# Substitutions in an antibody Fv against chorismate mutase/prephenate dehydratase

We start with an antibody Fv that sits across a helix and a neighbouring strand of its target, the bifunctional chorismate mutase/prephenate dehydratase of Enterobacteriaceae. Every structure and outcome here is a computational prediction, with nothing measured.

The target sequence: METGQADYAVVPIENTSSGAINDVYDLLQHTSLSIVGEMTLTIDHCLLVSGTTDLSTINTVYSHPQPFQQCSKFLNRYPHWKIEYTESTSAAMEKVAQAKSPHVAALGSEAGGTLYGLQVLERIEANQRQNFTRFVVLRT

The starting design: VH: EVKLQESGPSLVKPSQTLSLTCSVTGDVEDEPYWSWIRQFPGNRLEYMGFVDFRGQSKYNPSLKSRISITRDTSKNQYYLDLNSVTTEDTAVYYCANYDGEYWGQGTTVTVSS VL: DIELTQSPATLSVTPGNSVSISCRASQSLTDGSGQNFLFWYQQKSHESPRLLIKYASELESGIPSRFSGSGSGTDFTLSINSVETEDLAVYFCQQSKNWPVTFGGGTKLEIK

This is the structural model for those sequences.
Amino acid sequence: METGQADYAVVPIENTSSGAINDVYDLLQHTSLSIVGEMTLTIDHCLLVSGTTDLSTINTVYSHPQPFQQCSKFLNRYPHWKIEYTESTSAAMEKVAQAKSPHVAALGSEAGGTLYGLQVLERIEANQRQNFTRFVVLRT
Amino acid sequence: EVKLQESGPSLVKPSQTLSLTCSVTGDVEDEPYWSWIRQFPGNRLEYMGFVDFRGQSKYNPSLKSRISITRDTSKNQYYLDLNSVTTEDTAVYYCANYDGEYWGQGTTVTVSS
Amino acid sequence: DIELTQSPATLSVTPGNSVSISCRASQSLTDGSGQNFLFWYQQKSHESPRLLIKYASELESGIPSRFSGSGSGTDFTLSINSVETEDLAVYFCQQSKNWPVTFGGGTKLEIK
């Protein structure tokens, strides 16, 4: 997407699975583009609710096993919350949107929550297993 | 180094309960989910279920009333019980973590009279 | 259940050449954040499966860089650049987008 000021590109250079992405490094060494920035992105998990509520009011969280597995350290701080599995994160978000209860939440992405009209109550840092990707910002 | 090892009988008679143990050693902090997966003759893989960090289990609907997956966190052991087996339950049985990073060697179980 | 269809069922390749293996899902494996819940495994004869690729494109630690994954939605590809003799195996895709977790039928790679 061009802005009319300068053209920018965001290119991954490292991730937790493979470390340095050597093909990108090779490309950068042979390009006239300038590196003007850097960013790091982690996996996005949010506690999503249908309306005004708070953490003390929640008693049930819906999601697919994967987000629960990735957020188990956070969830262990709230052992009184019920963990209810759904067949997908979309199913969990739909269930919360339809319930319209201050007592229930879904665990999933912010983008998914927006699609179902849900609000972010809490952003959750996943259990750290080196799940990140580093990016560089390039300019012409 | 993480190591998973399945143990249990290699031969089970029809209608009996198949009971397997997965013993996990090594540094597995923050591995909250442990799974059982089986591979039939002809290579087809079936995900049987898992036990989560709260000791709750979730099972493949194809197995629902016959399967139990439990754990003993003090021993780092994870158990599979499969009731009322038939010859169609003959397979190689694996334990693994949910993300599939660690797999046991597998144990072959034959169901036969 | 989400059905995964792999093609081809068997490949035969000369070492040094490149191959691609397809996995097609009966439903999208991409969630609202754009994450793909598609995984690739290698299984050599008489061994357990070995994780190669996570989330469609993330190479697992310790896996040679000649392996790569791509795709989104319902269509995914495992690529092996410059195949080596030790790559003789069956390759499986697996989804964890929807419960229950399911696997593809496998693709046998033969080295000639």

Numbering runs sequentially along each chain shown, and binder residues always carry the label heavy or light. Heavy Y33, heavy F50 and heavy D52 gather around the patch formed by target P65 and Y85, while heavy F53 and heavy R54 cover the far end of the helix, near target L75. The light chain adds hydrogen bonds to target S17, H64, Q66, Q70 and E87. Each step alters the working design, meaning the best one so far.

1. We begin with heavy Y33F. The tyrosine lies against target P65, F68, Q69 and Y85, and hydrogen bonds to Y85 and the P65 backbone. By the score, the variant is about level, so the tyrosine stays. Phenylalanine keeps the packing but loses those hydrogen bonds, and light E58 loses its bond to target S17. The ring seems to matter more than its hydroxyl.

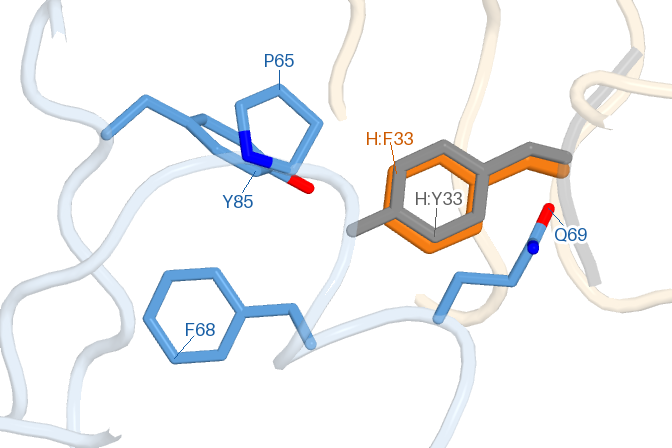
Heavy Y33F, with the old side chain in gray, the new one in orange, and target P65, F68, Q69 and Y85 in blue. Throughout, dashed lines are the polar contacts of just the one model drawn; some don't hold up in repeat predictions, and the text doesn't count them.

2. Next comes heavy F50R + heavy E101I + light Y55L + light L59Q. Heavy F50 rests on target P65 and Y85, and heavy E101 has no regular partner. Light Y55 hydrogen bonds to target Q66 and Q70, and light L59 touches target S18. The result is far inferior by the score and is dropped. The variant cannot be placed reliably. A charge in a hydrophobic patch or the loss of the tyrosine's bonds could be responsible, but we cannot separate them.

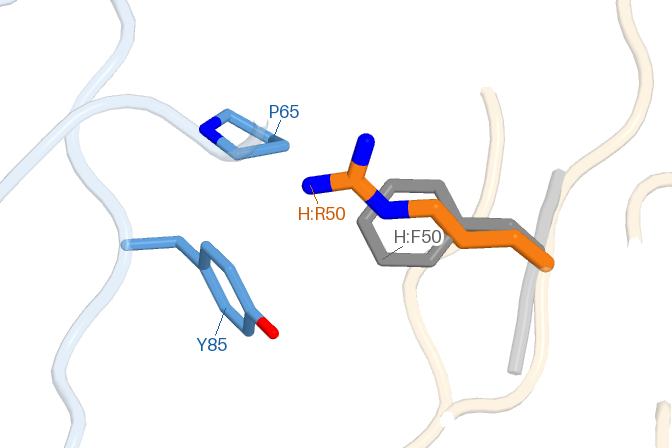
Heavy F50R near target P65 and Y85, with the variant laid onto the earlier design's pose.

3. Now consider heavy D30N + heavy F50V + light G32S + light S61H. Heavy D30 forms a salt bridge with target K73, and heavy F50 covers target P65 and Y85. Light G32 grazes target S109 and A111, as light S61 does target S17. This combination proves far inferior by the score, and we discard it. No dependable pose emerges, though removing both a charge pair and an aromatic contact is a plausible cause.

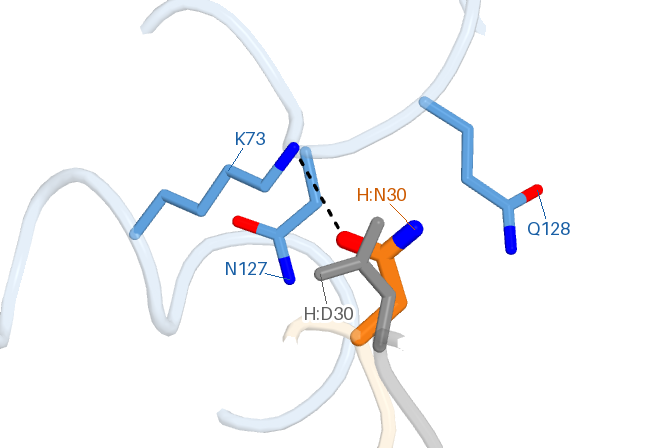
Heavy D30N with target K73, N127 and Q128.

4. This step is heavy F53I + light S33T. The phenylalanine leans on target S72 and L75, and the serine just brushes target S109. By the score, the pair is far inferior, so we stay with the starting design. The variant's position on the target is uncertain. Branched isoleucine may replace a flat ring poorly, although the threonine could also contribute.

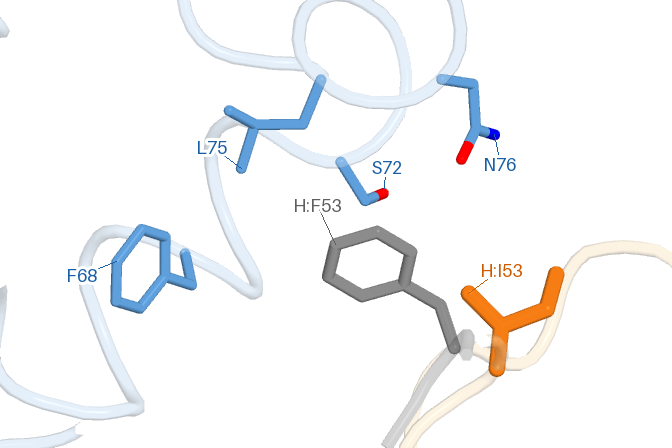
Heavy F53I with target F68, S72, L75 and N76.

5. We turn to heavy Y98L + light S33D. The tyrosine contacts target P65 and Q66, while the serine lies just within reach of target S109. The variant is superior by the score and becomes the working design. Heavy L98 sits against target P65 and Q69, and light D33 hydrogen bonds to target S109, though heavy Y33 loses its bond to the target P65 backbone. Either the new packing or the carboxylate, a good partner for a hydroxyl, could explain the gain.

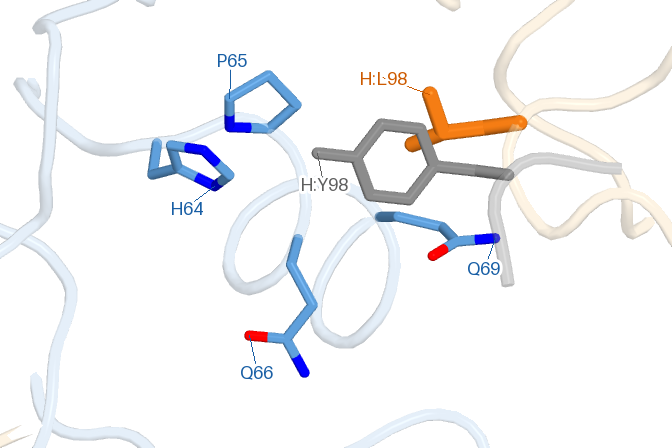
Heavy Y98L with target H64, P65, Q66 and Q69.

6. Light N98I replaces an asparagine that skims target H64, E87 and S88. The score is essentially unchanged, and the substitution is not kept. Isoleucine has only a faint contact with target E87, and heavy L98 comes away from target P65. This light-chain side chain probably contributes little.

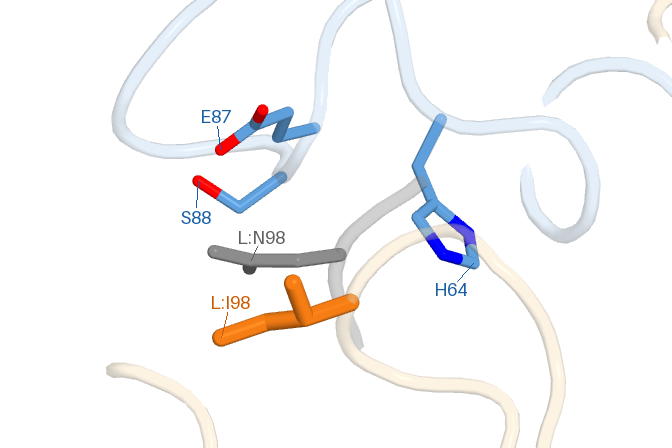
Light N98I with target H64, E87 and S88.

7. Here we have heavy F53N + heavy D99N + light F37N + light N98H. In the working design, heavy F53 touches target F68, S72, L75, N76 and I83. Heavy D99 hydrogen bonds to target Q69 and forms a salt bridge with target R129. Light F37 rests on target Q66, and light N98 skims target H64, E87 and S88. The set comes out inferior by the score and is set aside. The pose moves, with heavy N53 bonding to target N76, heavy N99 to target Q66 and Q69, and light Q35 to target Q70. These new hydrogen bonds apparently fail to repay the lost aromatic packing and the lost salt bridges to target K73 and R129.

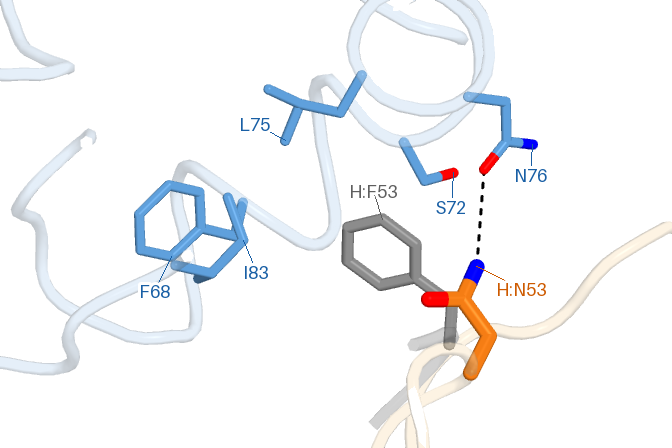
Heavy F53N with target F68, S72, L75, N76 and I83.

8. Next is heavy K58Y + heavy L98W + light K97F + light N98I. Heavy K58 lies on target Y85, and heavy L98 on target P65 and Q69. Light K97 bonds through its backbone to target H64, and light N98 has the same glancing contacts as before. By the score this is superior, and all four substitutions carry forward. Heavy Y58 spans target P65 and Y85, while heavy W98 covers target P65, Q66 and Q69 and hydrogen bonds to Q66. Light F97 keeps the backbone bond. Heavy Y33 gains bonds to the backbone of target P65 and Q69, and light W99 reaches target P65, though light D33 releases target S109. Enclosing the proline in aromatic rings is a likely benefit, but no single substitution can take the credit.

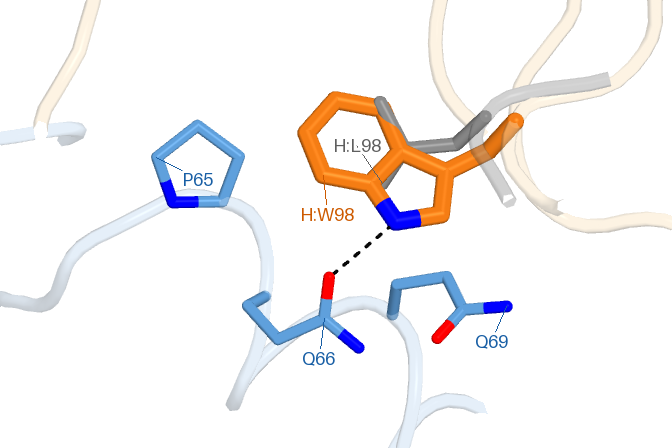
Heavy L98W with target P65, Q66 and Q69.

9. Heavy F50Y adds a hydroxyl to the ring that rests on target P65 and Y85. The outcome is far inferior by the score, so phenylalanine remains. The binder shifts, the new tyrosine hardly reaches either residue, and heavy Y33 loses its hold on target P65. There may be no room for a polar group here. The earlier arginine and valine variants also fit a need for a nonpolar ring of just this size.

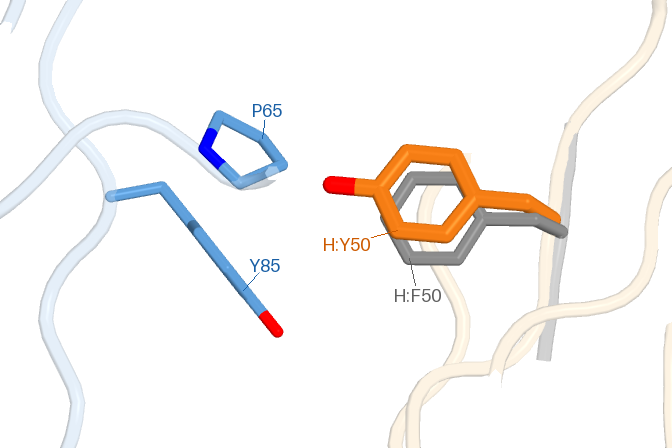
Heavy F50Y near target P65 and Y85, with the old binder laid onto the new pose.

10. Now take heavy R54M. The arginine hydrogen bonds to the backbone of target L75, Y78 and W81, and lies along target P79 and I83. Methionine is inferior by the score and is not adopted. It touches target L75 and I83 but makes none of those bonds. The backbone carbonyls exposed where the helix ends probably favor arginine's hydrogen bond donors.

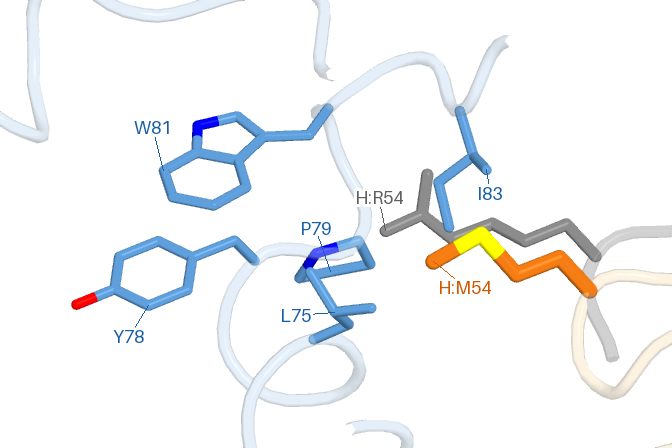
Heavy R54M with target L75, Y78, P79, W81 and I83.

11. In heavy Y58L + light F37G, the tyrosine being replaced contacts target P65 and Y85, and the phenylalanine contacts target Q66. The score puts this on a par with the working design, which stands. Leucine retains target Y85, while glycine makes no lasting contact. Neither ring appears essential, perhaps because heavy W98 also covers target P65 and Q66.

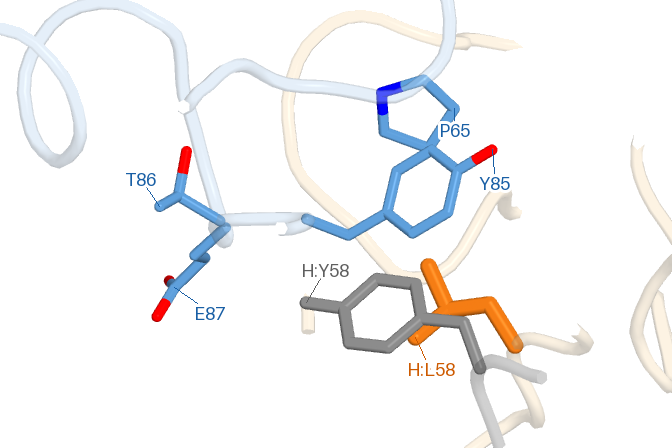
Heavy Y58L with target P65, Y85, T86 and E87.

12. Light K54D reverses the charge of a framework residue with no consistent target contact. It is neither superior nor inferior by the score, and we keep the lysine. Aspartate also finds no partner, although heavy W98 picks up target H64. The position is presumably too peripheral for its charge to matter.

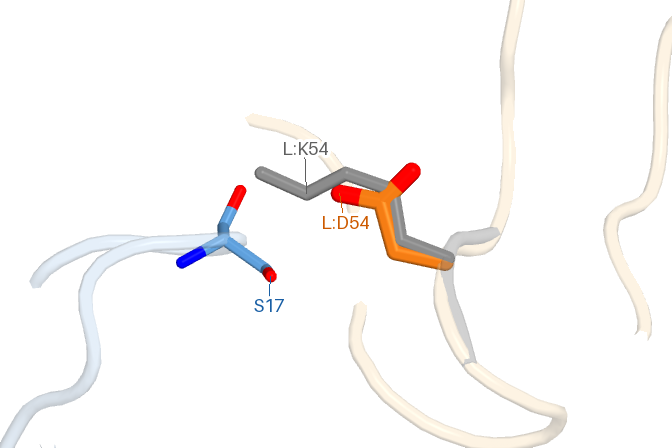
Light K54D and target S17, with the old binder laid onto the new pose.

13. We come to heavy D52P. The aspartate both touches target Y85 and hydrogen bonds to it. By the score, proline is far inferior, so the aspartate stays. The prediction offers no trustworthy pose. Proline's side chain cannot accept that bond, and its rigid ring may distort the loop carrying heavy F53 and heavy R54.

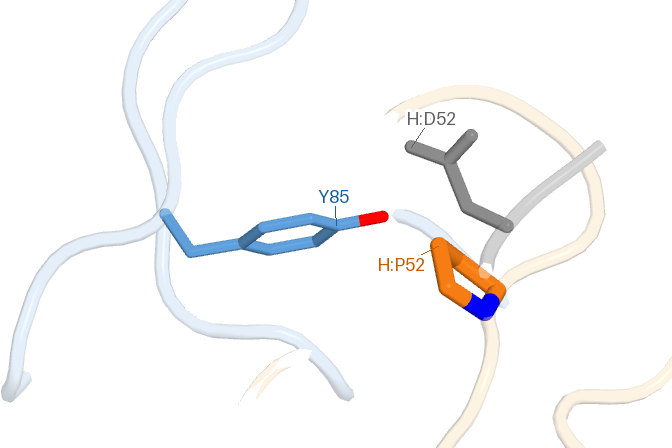
Heavy D52P with target Y85.

14. Light G32V changes a glycine that has no stable target contact in the working design. Valine is superior by the score, and we carry it forward. It settles against target A111 and L115, while light D33 regains its bond to target S109 and heavy W98 reaches target H64. A small hydrophobic side chain suits this nonpolar helix surface and may steady the light-chain loop.

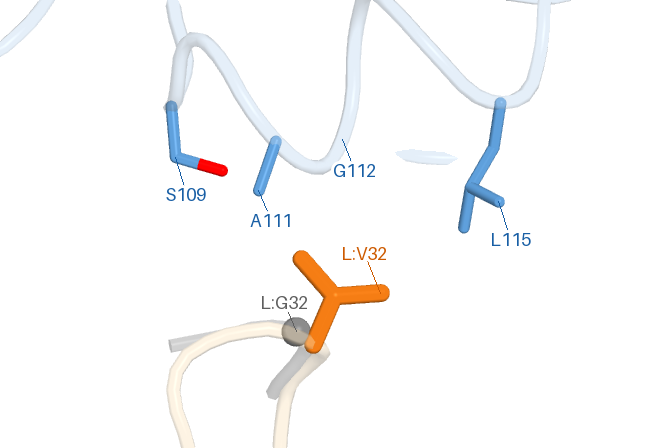
Light G32V near target S109, A111, G112 and L115, with the old binder laid onto the new pose.

15. Heavy F53V replaces the ring that now lies against target S72, L75 and I83. The variant is inferior by the score and is not retained. Valine makes no persistent contact. Heavy Y33 loses target F68 and its bond to target Y85, and heavy W98 loses its packing against target Q66, although heavy Y58 gains target T86 and E87. Valine is probably too short, and the isoleucine and asparagine variants are also consistent with a preference for a broad ring.

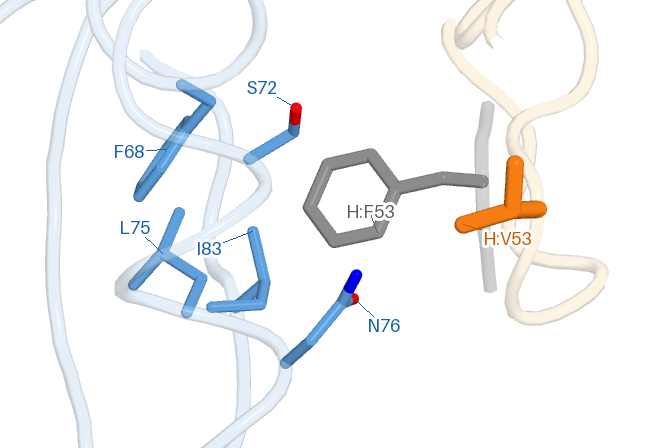
Heavy F53V with target F68, S72, L75, N76 and I83.

The best design overall comes from step 14. It carries heavy K58Y + heavy Y98W + light G32V + light S33D + light K97F + light N98I. It is far superior to the start by the score, and its interface is predicted with confidence.

Its sequence: VH: EVKLQESGPSLVKPSQTLSLTCSVTGDVEDEPYWSWIRQFPGNRLEYMGFVDFRGQSYYNPSLKSRISITRDTSKNQYYLDLNSVTTEDTAVYYCANWDGEYWGQGTTVTVSS VL: DIELTQSPATLSVTPGNSVSISCRASQSLTDVDGQNFLFWYQQKSHESPRLLIKYASELESGIPSRFSGSGSGTDFTLSINSVETEDLAVYFCQQSFIWPVTFGGGTKLEIK

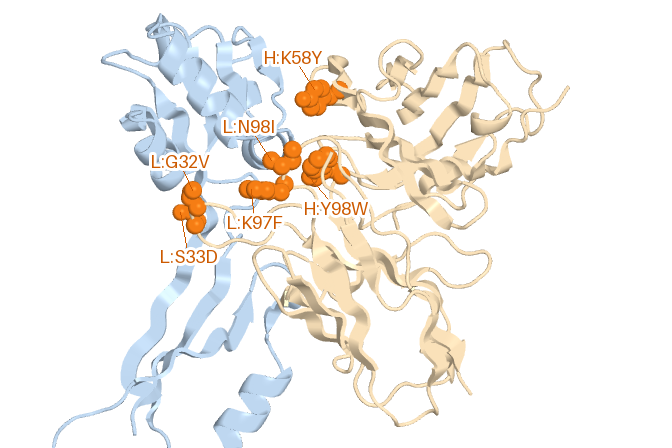
The whole final complex, with the target in pale blue, the binder in pale orange, and side chains that differ from the start as orange spheres.

So what does this target want from a binder? The predictions favor aromatic cover over target P65 and Y85, with phenylalanine at heavy 50 and either tyrosine or phenylalanine at heavy 33. Tryptophan at heavy 98 fits this picture, though it is never tested alone. Beside that core, they favor aspartate at heavy 52 for target Y85, phenylalanine at heavy 53 along the helix, and arginine at heavy 54 for the backbone at its end. On the light chain, they favor valine at 32 against target A111 and L115, and possibly aspartate at 33 for target S109.

Heavy 58, light 37, light 54 and light 98 tolerate some change. To preserve predicted binding, avoid even an added hydroxyl at heavy 50, proline at heavy 52, a smaller side chain at heavy 53, and the loss of hydrogen bond donors at heavy 54.